Biochemist: The target is a thioredoxin family protein from Cytophagales: MKKASATQPNTALRSAQSAVLLIFFMPANLNTHPHRALLTALAESIQAQFGSHLRVLQIDEVENPDVMSSFGITETPTFVLVKQGVELWRQVGICTEKVLVSLIRQHLTDNK

The starting antibody Fv, numbered sequentially along each chain: VH: QVQLQESGPGLVAPSQSLSITCTVSGFPLRYYPINWVRQPPGKGLEWLGMIASDGITEYNSALKSRLSISKDNSKSQVFLKMNSLHTDDTARYYCARLRNYGMAYWGQGTTVTVSS VL: DIVLTQSPASLSASVGETVTITCRASGNVKKLLAWYQQKQGKSPQLLVYYASRLADGVPSRFSGSGSGTQYSLKINSLQPDDFGSYYCQHQYTPPTFGGGTKLEIK

The predicted pose of the binder on its target:
Amino acid sequence: MKKASATQPNTALRSAQSAVLLIFFMPANLNTHPHRALLTALAESIQAQFGSHLRVLQIDEVENPDVMSSFGITETPTFVLVKQGVELWRQVGICTEKVLVSLIRQHLTDNK
Amino acid sequence: QVQLQESGPGLVAPSQSLSITCTVSGFPLRYYPINWVRQPPGKGLEWLGMIASDGITEYNSALKSRLSISKDNSKSQVFLKMNSLHTDDTARYYCARLRNYGMAYWGQGTTVTVSS
Amino acid sequence: DIVLTQSPASLSASVGETVTITCRASGNVKKLLAWYQQKQGKSPQLLVYYASRLADGVPSRFSGSGSGTQYSLKINSLQPDDFGSYYCQHQYTPPTFGGGTKLEIK
């Protein structure tokens, strides 16, 4: 059995059906450190609420310059929801966790 | 350059409804939340609500039952409606947009007087 | 909802003085705290965001500080253009504004 090896199910569960939330923020440095901690806490809370139905990624210019450019990010924070290679929505600017969770739920069909 | 401009009715009778339009330019409204803020004469600023990029709204809990925010991305317009007006709703009404972590862009505001 | 309490409500000062305005939150706002200046008849203008970051074009004589529930705005060497009203605002939960501080020339 070449493809459906029984020992790798978690990689298969992260297939094209899983959504990805990209959180774009300023490059990490001393002046932006508190902003990163805030966004990391937000990302962790959202990740915990959605489990395997959503993958939350934090993106900055230093670590991922091509991703920043590809999405045309000019202000941070910016939130982008992608599913199956298609951008479903984006929001430029911070908002409450409640608003973010509501936006994400609107575009996901999965009920954990 | 980012611009916001409010347009409202000026004078409205008590118990009627208020409708204000915020027209934006210099950015694509579809991707940016817009906040509404009011200021009664001689008093401080009061946040009313916001509409997120995808149309999700959040409202001041004290006013939620009377407020409705909507938008038309193709016209670059955001709409505030407030029902069941009182004379206490007399204020200057603003729309504003965030930059980074603060409301950096404000309209000039429009004054609404609620009086018989 | 988190309540912001500004003090003082009004303040008289002379050109060249240094003043401090405080904003106390009823709960932790995680440095999502902004300061605005409003001159008579004008729209608010952002001075400080994220507790301590100056908005573009704001003179360095303005500074913000604080964390948790206690925040302040300091204005060094007051200029005639600095007189007006100041508001704090948080964005951690549904946003709210402080009651304002009116800074008047002595």

Structural biologist: All structures and binding outcomes here are computational estimates, not measurements.

Biochemist: Heavy I56 rests on target L103, while light Y50 lies against target P34 and H35 and hydrogen-bonds to their backbone. Should I worry about heavy I56V + light Y50R?

Structural biologist: No, predicted binding is about the same. Valine contacts target S102 and L103, and arginine keeps only H35, while light K31 picks up P34, perhaps compensating. The start remains the running best.

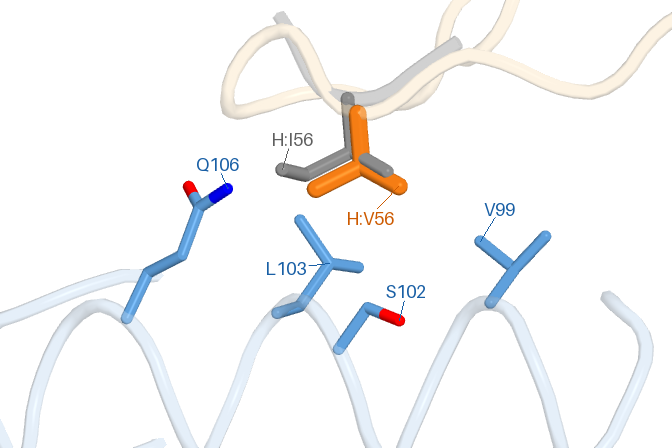
Heavy I56V near target S102 and L103, with the old side chain gray, the new one orange and the target blue. Only one of the repeated predictions is pictured each time, with dashes for its possible hydrogen bonds; a bond that most other predictions lack is treated as absent in the text.

Biochemist: Heavy A52 touches target L103, and heavy E58 touches V99. Which way does heavy A52Q + E58Q shift affinity?

Structural biologist: Downward, by the prediction. No reliable pose emerges to explain it, though glutamine may be too bulky for alanine's place.

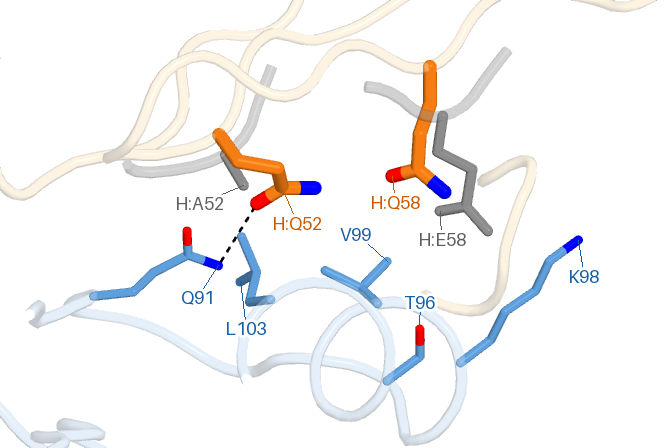
Heavy A52Q + E58Q with target Q91, V99 and L103.

Biochemist: Heavy L98 sits against target I94. Is heavy I56Q + L98Q + light Y50F a gain, a loss or neutral?

Structural biologist: A predicted loss, with no trustworthy structure. A polar amide may suit I94 poorly, but the three mutations can't be separated.

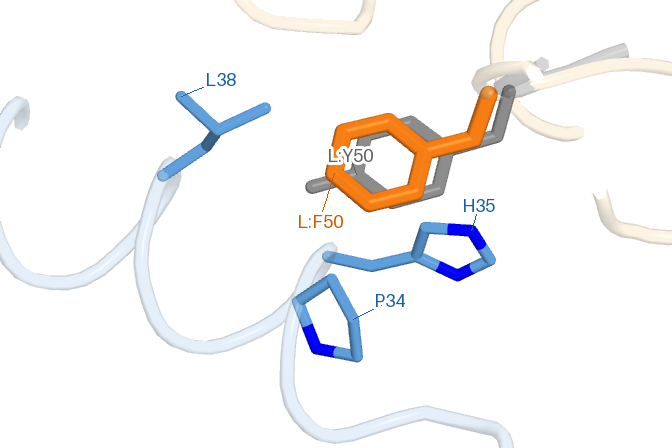
Light Y50F beside target P34, H35 and L38.

Biochemist: Heavy Y101 contacts target H35, P77 and I94, and light P94 grazes target T96. What happens with heavy E58I + Y101Q + light P94N?

Structural biologist: Predicted binding deteriorates sharply. The pose is uncertain, but I suspect the loss of a ring that spans several target residues.

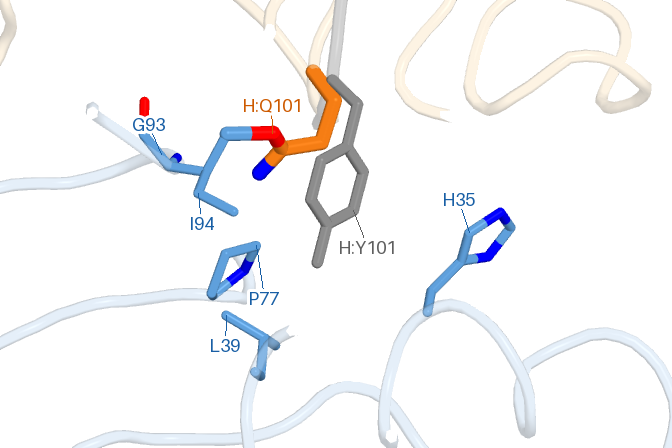
Heavy Y101Q among target H35, P77 and I94.

Biochemist: Heavy Y31 leans on target R90 and shares a backbone hydrogen bond with V92. Does heavy Y31P + I56D + light Y50R make the binder less sticky?

Structural biologist: Yes, less sticky in the model, with no dependable pose. Proline restricts the backbone and lacks an amide hydrogen, and aspartate would put a charge beside target L103. Either could hurt.

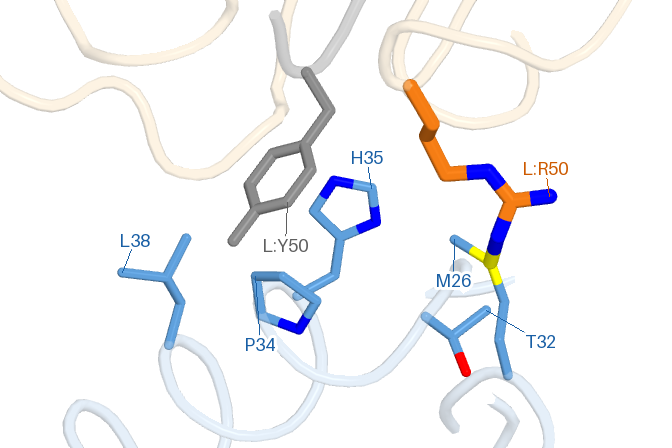
Light Y50R near target P34 and H35.

Biochemist: Heavy Y32 rests on target V92. Could heavy Y32N + Y101W spoil binding?

Structural biologist: Yes, it's predicted to worsen. I can't place the new side chains confidently, but asparagine may cover V92 poorly, and tryptophan may crowd the tyrosine's site.

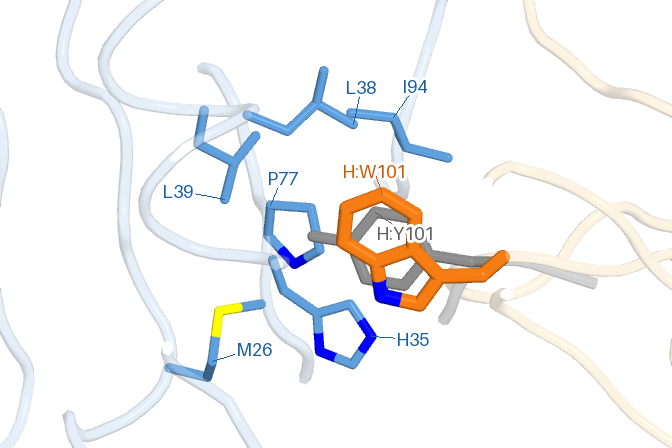
Heavy Y101W with target H35, P77 and I94.

Biochemist: Heavy R97 forms a salt bridge with target E75. Where does heavy R97G + light Y50L send affinity?

Structural biologist: It's expected to drop. There's no convincing pose, although glycine cannot make that salt bridge. The running best is still the start.

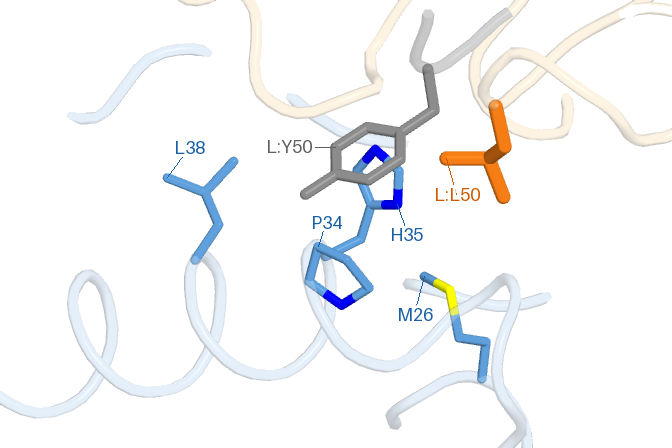
Light Y50L beside target P34, H35 and L38.

Biochemist: Heavy N100, in CDR-H3, only brushes target T76, P77 and I94. How would you label heavy I56Q + N100G?

Structural biologist: A large predicted gain, and the new running best. Heavy G100 makes a backbone-to-backbone hydrogen bond with target I94, perhaps because glycine lets the loop settle closer. Heavy Q56 contacts target S102 and L103 and hydrogen-bonds to the S102 backbone. Both mutations could contribute.

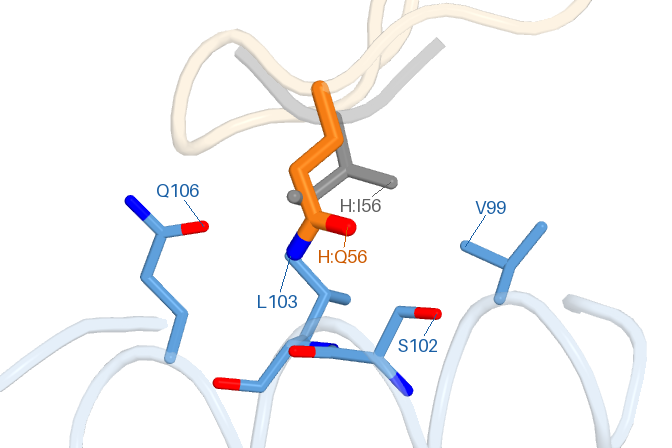
Heavy I56Q near target S102, L103 and Q106.

Biochemist: Light Y50 now hydrogen-bonds to the target P34 backbone and touches P34 and H35, while light R53 touches target N31. What does light Y50F + R53S do?

Structural biologist: Binding probably improves, so this becomes the running best. Phenylalanine gives up the hydrogen bond but adds target L38 to P34 and H35, suggesting that nonpolar contact suits this helix. Serine just grazes H35, and heavy Q56 loses its bond to the S102 backbone.

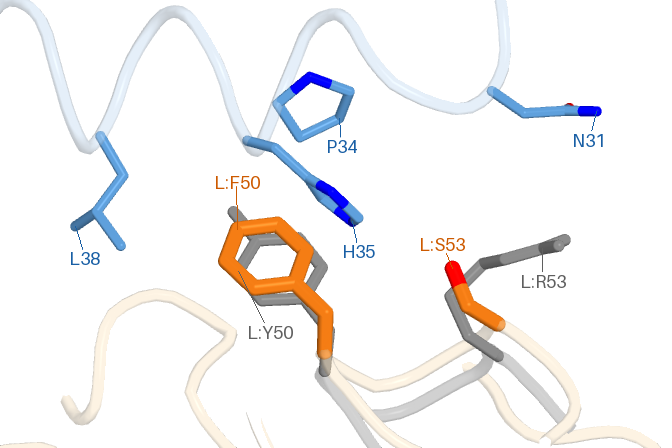
Light Y50F + R53S with target N31, P34, H35 and L38.

Biochemist: Heavy Y31 still meets target R90 and V92, and heavy R97 still pairs with E75. Is heavy Y31F + R97L less sticky?

Structural biologist: Yes, much less, according to the prediction. Phenylalanine preserves tyrosine's contacts, but leucine finds no stable partner, and heavy L98 slips off target G93. The missing salt bridge is the likelier cause, even though heavy Y32 now hydrogen-bonds to E75.

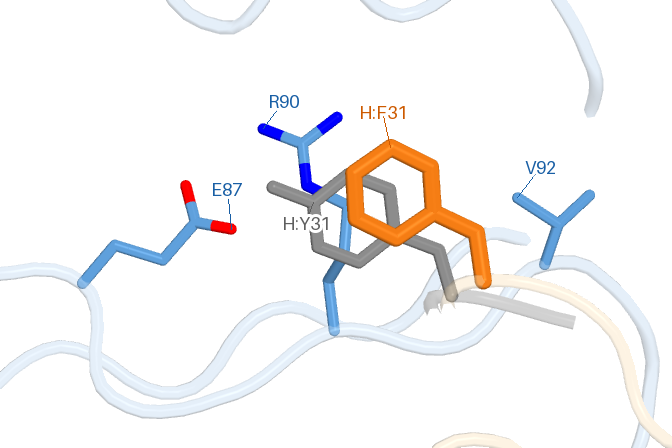
Heavy Y31F beside target R90 and V92.

Biochemist: In the running best, heavy L98 lies on target G93, and heavy R99 skims E75. Is heavy L98Q + R99K cause for concern?

Structural biologist: Yes, modelled binding weakens. Lysine skims E75 much as arginine does, while glutamine leaves G93 and scarcely reaches I94. Both designs carrying L98Q fare worse, which suggests this spot prefers a hydrophobic side chain.

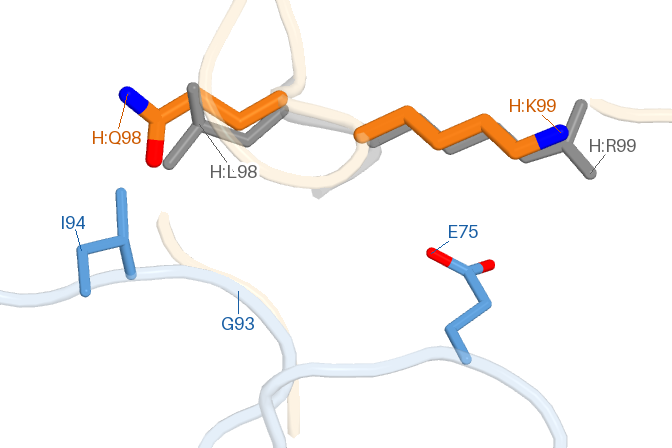
Heavy L98Q + R99K with target E75, G93 and I94.

Biochemist: Light F50 covers target P34, H35 and L38, and heavy Y31 lies along R90. Which direction does affinity take with heavy Y31R + light F50V?

Structural biologist: Neither; it's likely unchanged, and the running best stays. Arginine brings a like charge near target R90 but keeps the packing and the V92 backbone bond, which may matter more than side-chain identity. Valine loses L38, while heavy S53 gains a hydrogen bond to target W89.

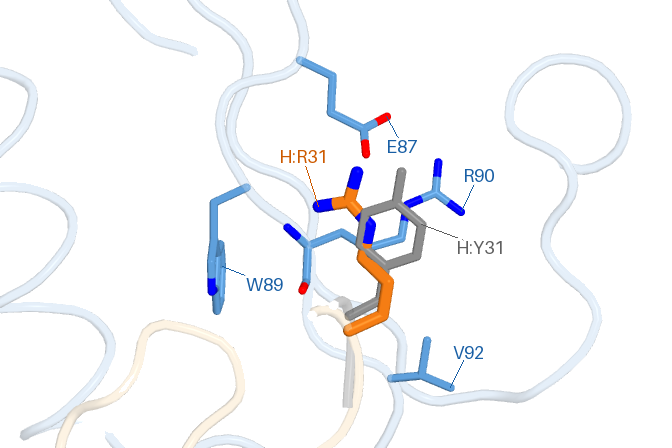
Heavy Y31R near target E87, R90 and V92.

Biochemist: Light L32 also touches target L38. Gain, loss or neutral for light L32G + F50W?

Structural biologist: A computed loss. Tryptophan hydrogen-bonds to target H35 and reaches L38 but leaves P34, and glycine makes no lasting contact. Removing leucine's hydrophobic cover from L38 plausibly costs more than the new bond returns.

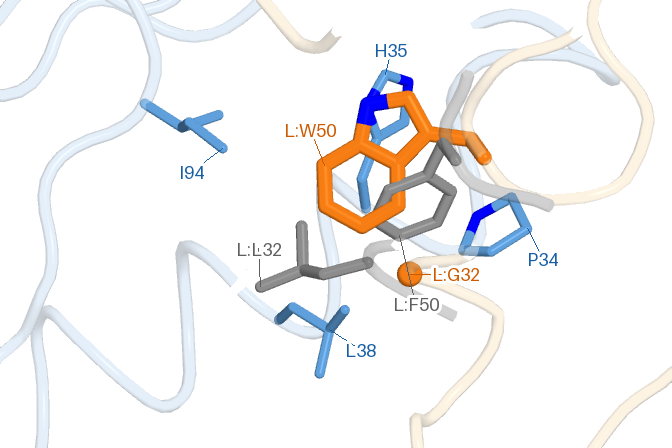
Light L32G + F50W with target P34, H35 and L38.

Biochemist: Heavy Q56 can hydrogen-bond to target S102, and light F50 spans P34, H35 and L38. What happens on reverting them, with heavy Q56I + light F50Y?

Structural biologist: Binding probably deteriorates. Isoleucine touches target S102, L103 and Q106 but cannot hydrogen-bond through its side chain, and tyrosine holds only H35. So at least one of the two earlier mutations seems useful in its own right.

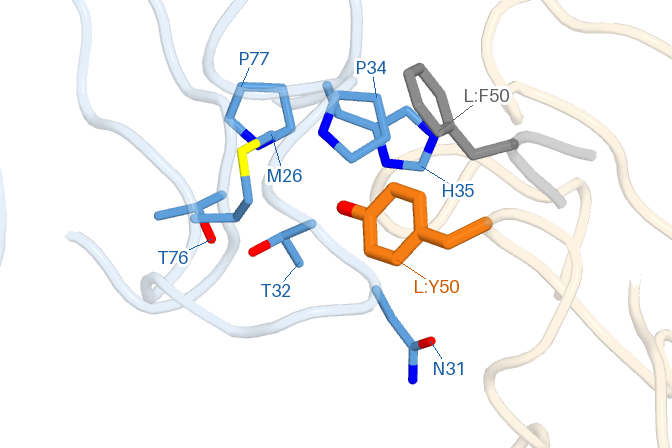
Light F50Y near target P34 and H35.

Biochemist: Heavy D54 touches target L103, heavy Y31 meets R90 and V92, and heavy M103 has no stable target contact. Does heavy Y31H + D54Q + M103F reduce stickiness?

Structural biologist: No, it's predicted to be stickier, and becomes the running best. Histidine keeps tyrosine's contacts, and heavy Q54 reaches target W89 as well as L103, where a neutral amide may fit better than a charge. Heavy Q56 switches its hydrogen bond to target Q106, and heavy M50 meets V99. Heavy F103 has no steady contact either, so the contacts don't reveal its role.

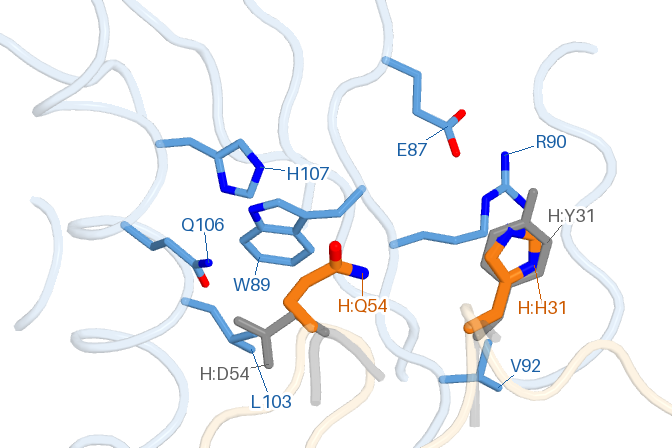
Heavy Y31H + D54Q with target W89, R90, V92 and L103.

Biochemist: Which design is best overall?

Structural biologist: That one, with heavy Y31H + D54Q + I56Q + N100G + M103F and light Y50F + R53S. It has a confidently modelled interface and far better predicted binding than the start.

Its sequence: VH: QVQLQESGPGLVAPSQSLSITCTVSGFPLRHYPINWVRQPPGKGLEWLGMIASQGQTEYNSALKSRLSISKDNSKSQVFLKMNSLHTDDTARYYCARLRGYGFAYWGQGTTVTVSS VL: DIVLTQSPASLSASVGETVTITCRASGNVKKLLAWYQQKQGKSPQLLVYFASSLADGVPSRFSGSGSGTQYSLKINSLQPDDFGSYYCQHQYTPPTFGGGTKLEIK

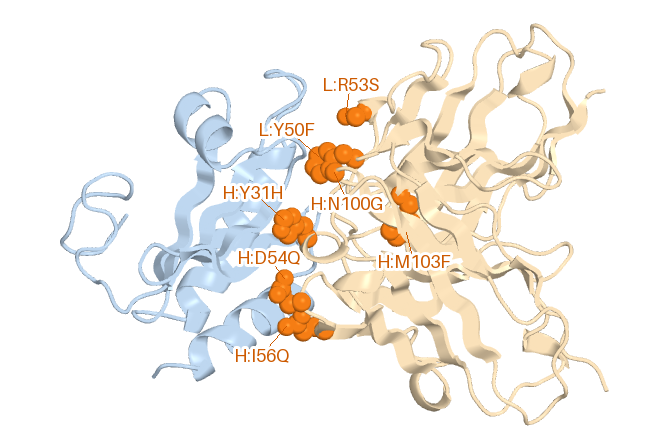
The final complex, with the target pale blue, the binder pale orange and the mutated side chains as orange spheres.

Biochemist: So what does this target want from a binder?

Structural biologist: The predictions favor backbone hydrogen bonds along the target's R90 to I94 stretch, made by heavy H31, S53 and G100. Heavy 31 appears to accept varied side chains, while glycine seems to suit heavy 100. They also favor arginine at heavy 97 to pair with target E75, with heavy R99 joining it in the final model.

Nonpolar contact centers on target P34, L38 and I94, served by leucine at heavy 98 and light 32, tyrosine at heavy 101, and phenylalanine at light 50, though valine there looks tolerable. Beside target L103, glutamines at heavy 54 and 56 offer packing without charge, and heavy Q56 adds a hydrogen bond.

The predictions argue against removing the E75 salt bridge, making heavy 98 polar, replacing heavy Y101, putting proline at heavy 31 or stripping light 32 to glycine. Every design combines mutations, so each of these preferences remains an inference.